Minibinder edits against a GreA/GreB family elongation factor from Marinobacterium

The target is a GreA/GreB family elongation factor from Marinobacterium, with this sequence: MDKQPLITQIIDQLQQQLDEALQAAEEAHLNATNSESIAETQYDTIGLENAYLAHGQSMRSEGLIRAISRYQNLPLRAFEEDDEIAVGALVTLESEQGEQCRFLIGPEAGGLVLMLAQQPVTLITPETPAGQQLMQRQRDDEVELRRAGQLNRFIITDIA
The starting binder is a 64-residue minibinder: MTLKEKIRLFLKYLAFFEKKVSEAIKKGRENGGFDEEELEKLKEIKEHFRSRIFEAIEALRNNQ

Structure prediction before any mutation:
Amino acid sequence: MDKQPLITQIIDQLQQQLDEALQAAEEAHLNATNSESIAETQYDTIGLENAYLAHGQSMRSEGLIRAISRYQNLPLRAFEEDDEIAVGALVTLESEQGEQCRFLIGPEAGGLVLMLAQQPVTLITPETPAGQQLMQRQRDDEVELRRAGQLNRFIITDIA
Amino acid sequence: MTLKEKIRLFLKYLAFFEKKVSEAIKKGRENGGFDEEELEKLKEIKEHFRSRIFEAIEALRNNQ
């Protein structure tokens, strides 16, 4: 199974979010350049208001740039039958009711929804509740995960 | 637009706003129009922009 399409989707979604943050910073820049000359007496109120807005976008952009870089450099390894779940793993679970769930364990940006072979894959990190339960587990292990406020039992059926 | 091009654009906006905040601090000191708390808040924002500028430059140097 080729996991590269998942990485491409993550980077594309993060790039789109970065474009939004840059567009917001550009709008703040334009508003600030159209400031009136009232700044001569005290300080440029419109310029400072837009500086506060740009401050927020710079924090958001910092996280996005870091995340994109980490996924660009994430090694895609194959997981063997006896391997433990680690970052980079595509984990398949099956509930007692036969429901199948798929997670990609990534270093950042938990919560993104991806698609592989027309099936959804949820991006999680080791620090998320689901990630904490899955890290270091092996195929055929039973885990409990919270879904929609309810704790459900799953079997790890595949690690790729 | 490449990630490097996006970082360069972001750097342009960071530099612009760092200058705006620095100018506001200077005018506030000269005119005496800021209370001490407001001036300290502006200094924190200025240091934030300076920190982000440094990180953006480092990101351009390190490249993905």
Both the structures and the binding outcomes on this page are computed by a structure prediction model; no assay has measured any of them.

The first mutant combines L3Y, F17V and I45Y. In the starting binder, L3 and F17 sit on helix 1 and I45 on helix 2. L3 packs against the target's I68, F17 fills a pocket lined by the target's A28, H29, A32, N50, A51 and A54, and I45 rests on the target's Y52. Binder with L3Y, F17V and I45Y: predicted to be a far weaker hit than the running best, which stays the starting design. The model finds no pose it trusts, so there are no new contacts to read. Valine is much smaller than phenylalanine and may leave the F17 pocket underfilled, but the three edits can't be separated.

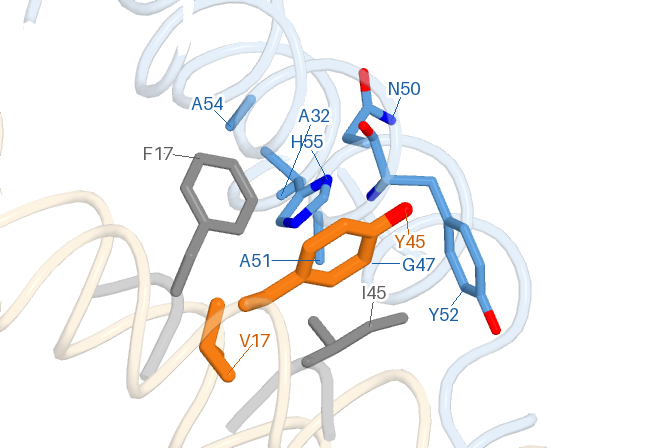
Close-up of F17V and I45Y laid onto the earlier design's pose, with the old side chains gray, the new ones orange and the target's A32, G47, N50, A51, Y52, A54 and H55 blue. Dashes in these pictures mark polar contacts in a single prediction; only those that persist from model to model count as bonds in the text.

The next mutant is R52Q, on helix 2. R52 lies along the target's E62 and forms a salt bridge with it. Tagged R52Q, the binder is now predicted to bind the target far less readily, and the edit is dropped. The interface is no longer modelled with confidence. Glutamine is neutral, so the salt bridge to E62 has to go, which is a plausible reason for the loss.

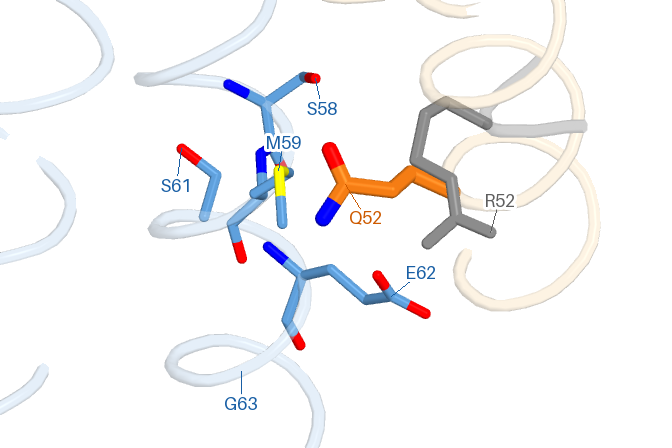
Close-up of R52Q laid onto the earlier design's pose, with the target's S58, M59, S61, E62 and G63.

F49M changes another helix 2 residue. F49 packs on the target's A51, A54 and H55. Predicted affinity for the target after F49M: reduced, so F49 stays. M49 still reaches A51 and H55 but loses A54. Elsewhere, the binder's F34 picks up the target's L48 and its L42 picks up Y52, which doesn't make up the difference. Methionine lacks the flat aromatic ring, and that probably suits this patch less well.

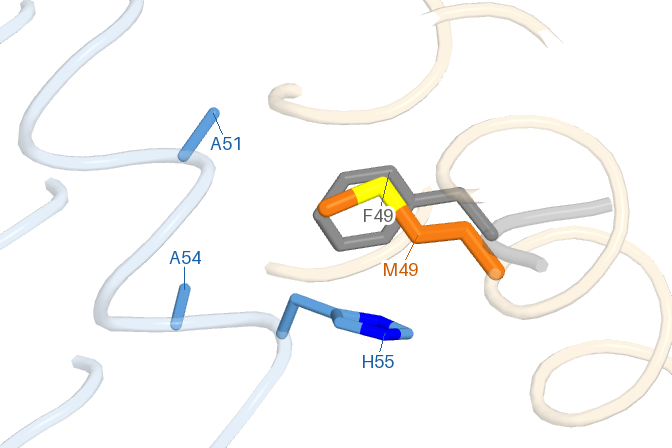
Close-up of F49M, with the target's A51, A54 and H55.

L3F goes back to the start of helix 1, where L3 touches only the target's I68. If you make L3F in this binder, predicted binding to the target goes up, and F3 joins the running best. F3 now packs on the target's Q15, L18, I65, I68 and Q72, and the binder's F10 gains contacts with E62 and I65. The larger side chain likely covers more of this mostly greasy patch.

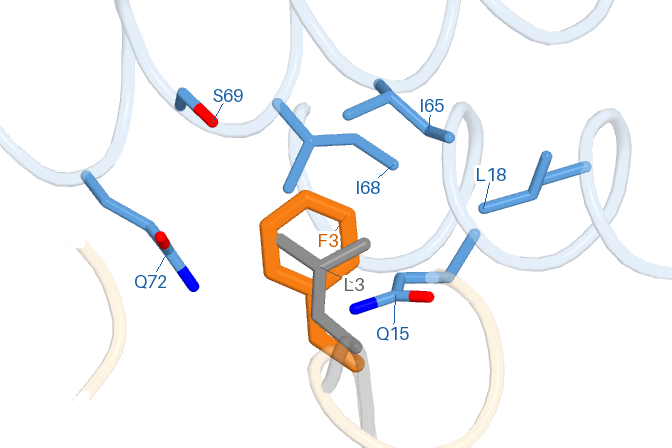
Close-up of L3F, with the target's Q15, L18, I65, I68, S69 and Q72.

The next mutant carries K6E, I7V and L14I, all on helix 1. K6 hydrogen-bonds to the target's Q15, packs on L18 and L22, and forms a salt bridge with D19. I7 packs on I65, and L14 only grazes S58. Scored the triple variant; predicted verdict: strongly detrimental, and none of the edits is kept. The model offers no reliable pose. K6E puts a negative charge where the target has the negative D19, so repulsion is a reasonable suspect, though the trio doesn't isolate it.

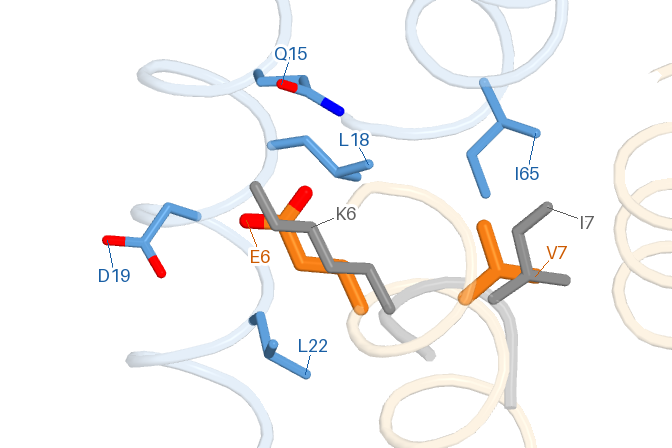
Close-up of K6E and I7V, with the target's Q15, L18, D19, L22 and I65.

K6V tests that same lysine alone, with its contacts to the target's Q15, L18, D19 and L22 as before. The K6V variant's predicted binding falls far short of the running best, and K6 is retained. Again no dependable pose comes out. Valine is short and nonpolar, so it can offer neither the hydrogen bond to Q15 nor the salt bridge to D19, which probably matters here.

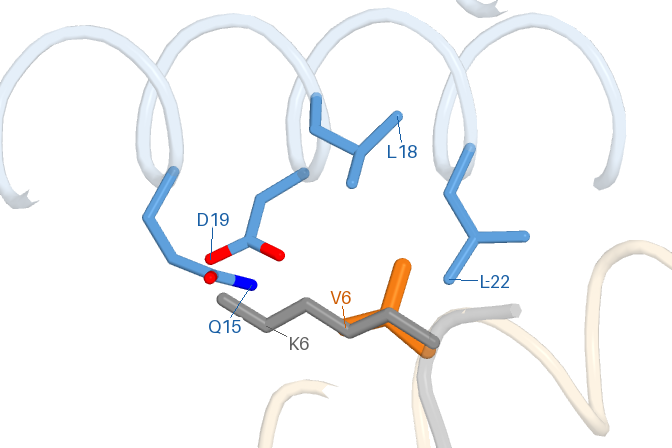
Close-up of K6V, with the target's Q15, L18, D19 and L22.

F3I swaps the phenylalanine now at position 3, which packs on the target's Q15, L18, I65, I68 and Q72. Binder with F3I: expected to be a far weaker hit than the running best, so F3 remains. The model can't place this variant with confidence. Isoleucine is smaller than phenylalanine and has no ring, which fits a loss of coverage. It doesn't explain why the drop is so large, given that the starting design managed with leucine.

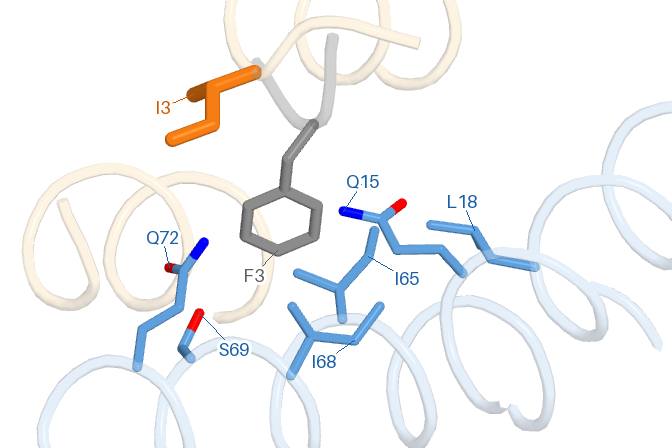
Close-up of F3I laid onto the earlier design's pose, with the target's Q15, L18, I65, I68, S69 and Q72.

Another triple mutant on helix 1 brings K6L, F10M and K20N. K6 holds its polar contacts with the target's Q15 and D19, F10 packs on L22, S58, S61, E62 and I65, and K20 pairs with E36 while packing on I46. Tagged with all three, the binder is predicted to bind the target far less readily, and the running best is unchanged. There is no trustworthy pose. K6L and K20N both remove a positive charge that faces an acidic target residue, a likely but unisolated cause.

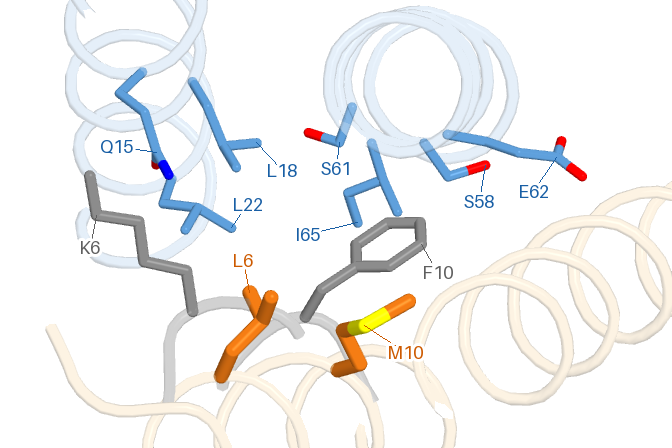
Close-up of K6L and F10M laid onto the earlier design's pose, with the target's Q15, L18, L22, S58, S61, E62 and I65.

R52Q comes up again, now in a binder that has F3. Here R52 hydrogen-bonds to the target's H55 and S58, packs on S58, M59 and E62, and keeps its salt bridge with E62. Predicted affinity for the target after R52Q: improved, and Q52 is carried forward. Q52 hydrogen-bonds to S58 and E62. The binder's Y13 shifts, with its side chain now bonding to the backbone of A54, and it gives up E26 and H29. Glutamine can evidently stay engaged without a charge, but the contacts don't explain why the same edit did so badly before L3F.

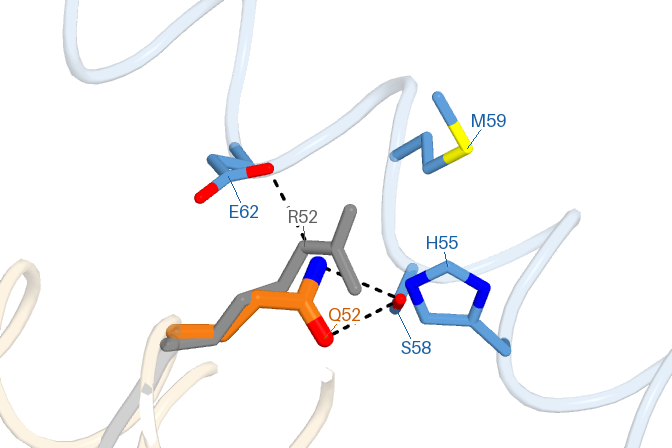
Close-up of R52Q, with the target's H55, S58, M59 and E62.

A59R is near the end of helix 2, where A59 hardly meets the target's I65. If you make A59R in this binder, predicted binding to the target stays about put, and the edit isn't adopted. R59 packs on I65 and R66 and hydrogen-bonds to S69. Placing one arginine beside another brings like charges together, which may cancel what the new contacts add.

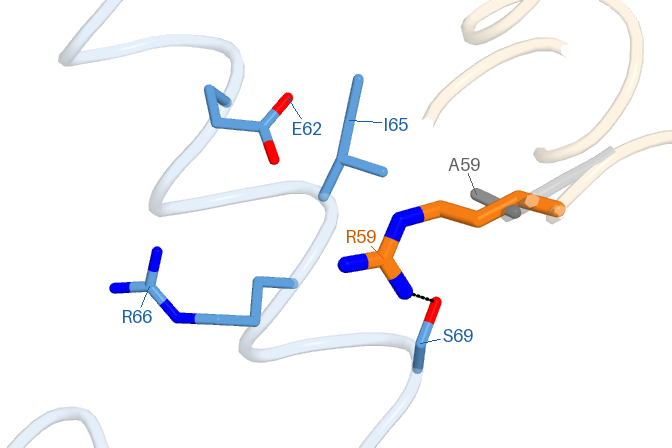
Close-up of A59R, with the target's E62, I65, R66 and S69.

Y13L is in the middle of helix 1. Y13 packs on the target's A25 and S58, and its side chain hydrogen-bonds to the backbone of A54. Scored the Y13L variant; predicted verdict: roughly inconsequential, and Y13 stays. L13 packs on A25, E26 and H29 but has no polar group for A54. Lost polarity and gained packing seem to balance.

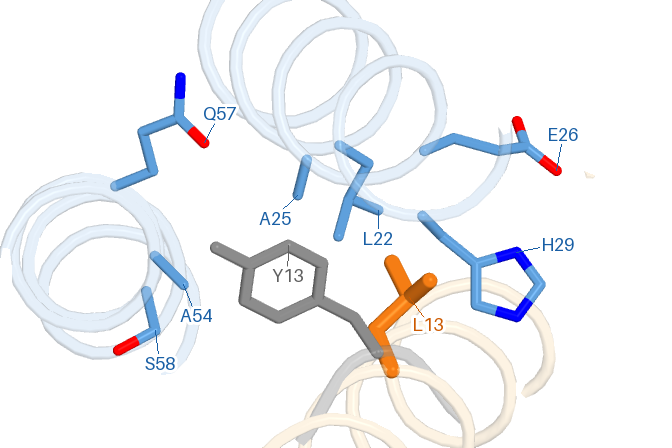
Close-up of Y13L, with the target's L22, A25, E26, H29, A54, Q57 and S58.

K27R sits toward the end of helix 1, where K27 lies at the edge of the target's D44 and T45. The K27R variant's predicted binding roughly parallels the running best, and K27 is kept. R27 skims Y43, D44 and T45 just as loosely. Both side chains are positive and neither is firmly engaged, so a small effect is unsurprising.

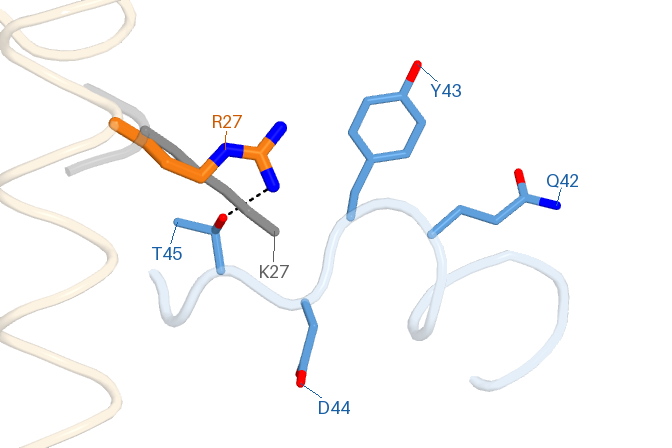
Close-up of K27R, with the target's Q42, Y43, D44 and T45.

The next mutant combines K6Q and F10H on helix 1 with H48S on helix 2. K6 bonds to the target's Q15 and pairs with D19, F10 packs on L22, S58, S61, E62 and I65, and H48 packs on H55. Binder with K6Q, F10H and H48S: predicted to be a stronger hit than the running best, and all three edits are carried forward. Q6 keeps hydrogen bonds to Q15 and D19 and still packs on L18 and L22. H10 lets go of L22 but holds the other four residues, and S48 hydrogen-bonds to H55. The new side chains are all polar and suit these mixed surroundings, though which of them helps is unknown.

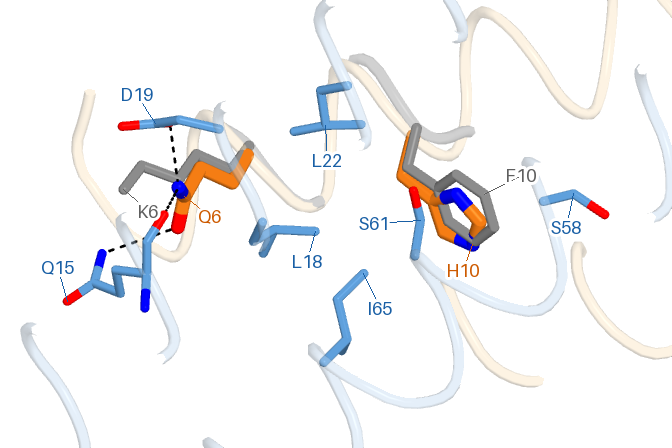
Close-up of K6Q and F10H, with the target's Q15, L18, D19, L22, S58, S61 and I65.

Q6L, E38Y and L42A come together next. Q6 has the contacts just described, while E38 and L42, both on helix 2, pack on the target's L48. Tagged with these three, the binder is predicted to bind the target far less readily, and none is kept. The pose is not reliable. Leucine can't replace the hydrogen bonds of Q6, and alanine is small for covering L48; either could contribute.

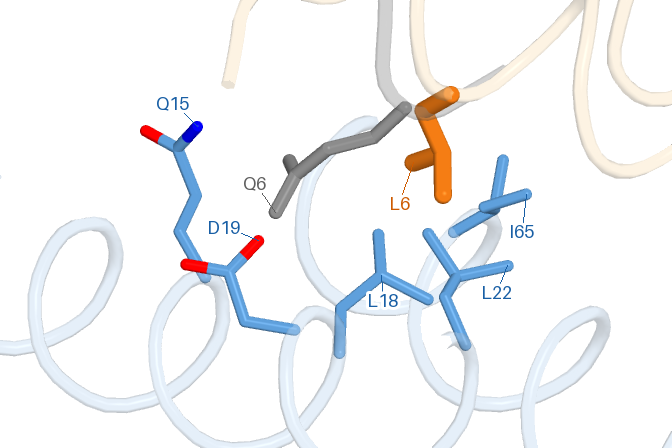
Close-up of Q6L laid onto the earlier design's pose, with the target's Q15, L18, D19, L22 and I65.

Another mutant joins F3M, Y13H and F49T. F3 packs on the target's L18, I65, I68 and Q72, Y13 on L22, A25, E26 and H29, and F49 on A54, H55 and S58. Predicted affinity for the target after these edits: reduced, and the running best stands. M3 keeps only I65 and I68, and T49 just brushes H55. H13 does gain hydrogen bonds to E26. Two aromatic rings give way to side chains with less coverage, a likely reason for the loss, though the shares are unknown.

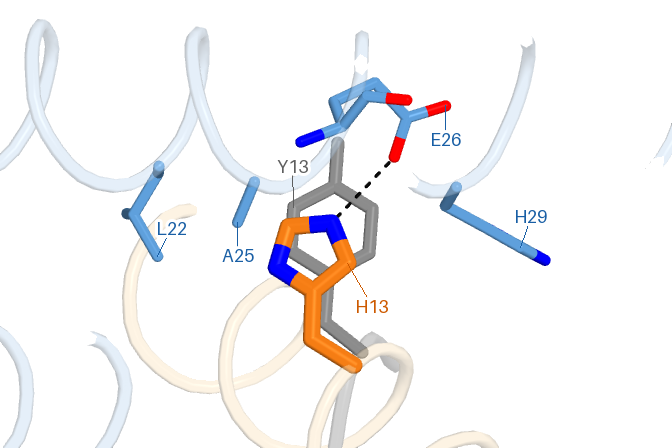
Close-up of Y13H, with the target's L22, A25, E26 and H29.

V21F, E38Y and K41F place three aromatics near one another. V21, on helix 1, scarcely meets the target's A51. On helix 2, E38 packs on L48 and K41 on L48 and Y52. If you make these edits in this binder, predicted binding to the target goes down a long way, and they are left out. No pose is credible enough to show why. Three bulky rings may simply crowd this area, but that is a guess.

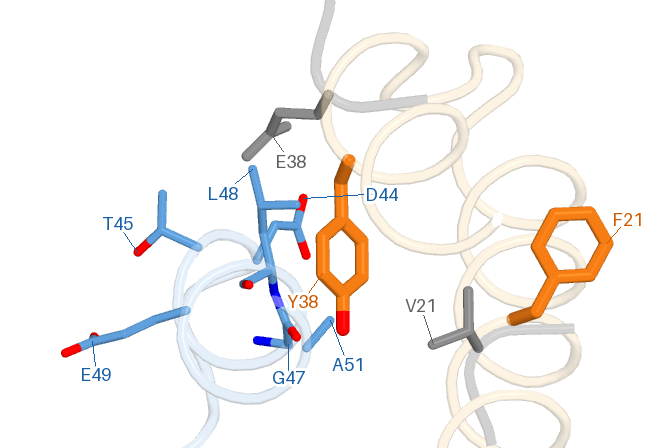
Close-up of V21F and E38Y laid onto the earlier design's pose, with the target's D44, T45, G47, L48, E49 and A51.

I7P is inside helix 1, where I7 packs on the target's I65. Scored the I7P variant; predicted verdict: strongly detrimental, so I7 stays. P7 has only a faint contact with I65. Nearby, Q6 loses its packing and side-chain hydrogen bond with Q15, and Y13 loses L22. Proline disrupts helices, which probably disturbs the neighbors as well as position 7.

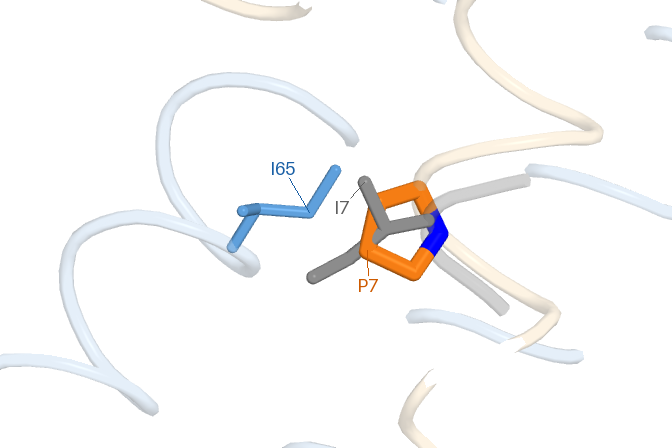
Close-up of I7P, with the target's I65.

The overall best is therefore the starting binder with L3F, R52Q, K6Q, F10H and H48S, and it is predicted to bind far better than the start: MTFKEQIRLHLKYLAFFEKKVSEAIKKGRENGGFDEEELEKLKEIKESFRSQIFEAIEALRNNQ

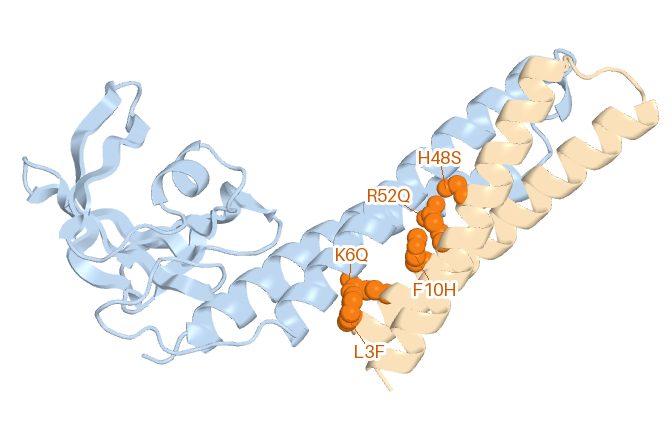
The whole final complex, with the target pale blue, the binder pale orange and the side chains that differ from the start as orange spheres.

What this target wants, as far as the predictions favor anything, is two binder helices that combine greasy packing with well-placed polar groups. At position 3, phenylalanine is favored over leucine for the patch around the target's L18, I65 and I68; isoleucine does far worse, and methionine appears only in a weaker trio. Position 6 needs a side chain that can hydrogen-bond near the target's Q15 and D19. Lysine and glutamine both serve, valine alone fails, and leucine and glutamate appear only in failing groups. Position 7 should stay helix-friendly and greasy: isoleucine works, proline does not.

On helix 2, position 49 favors phenylalanine against the target's A54 and H55. Glutamine at 52 is favored beside S58 and E62, but only once F3 is in place. Histidine at 10 and serine at 48 belong to a trio that helped, so their separate worth is open. Position 13 accepts tyrosine or leucine about equally, and changes at 27 and 59 hardly matter.

F17 and I45, and the cluster of E38, K41 and L42 around the target's L48, were changed only in groups that failed, so keeping them is the cautious choice rather than a proven need. Above all, avoid losing the polar contacts at position 6, shrinking the aromatics at 3 and 49, and putting proline within helix 1.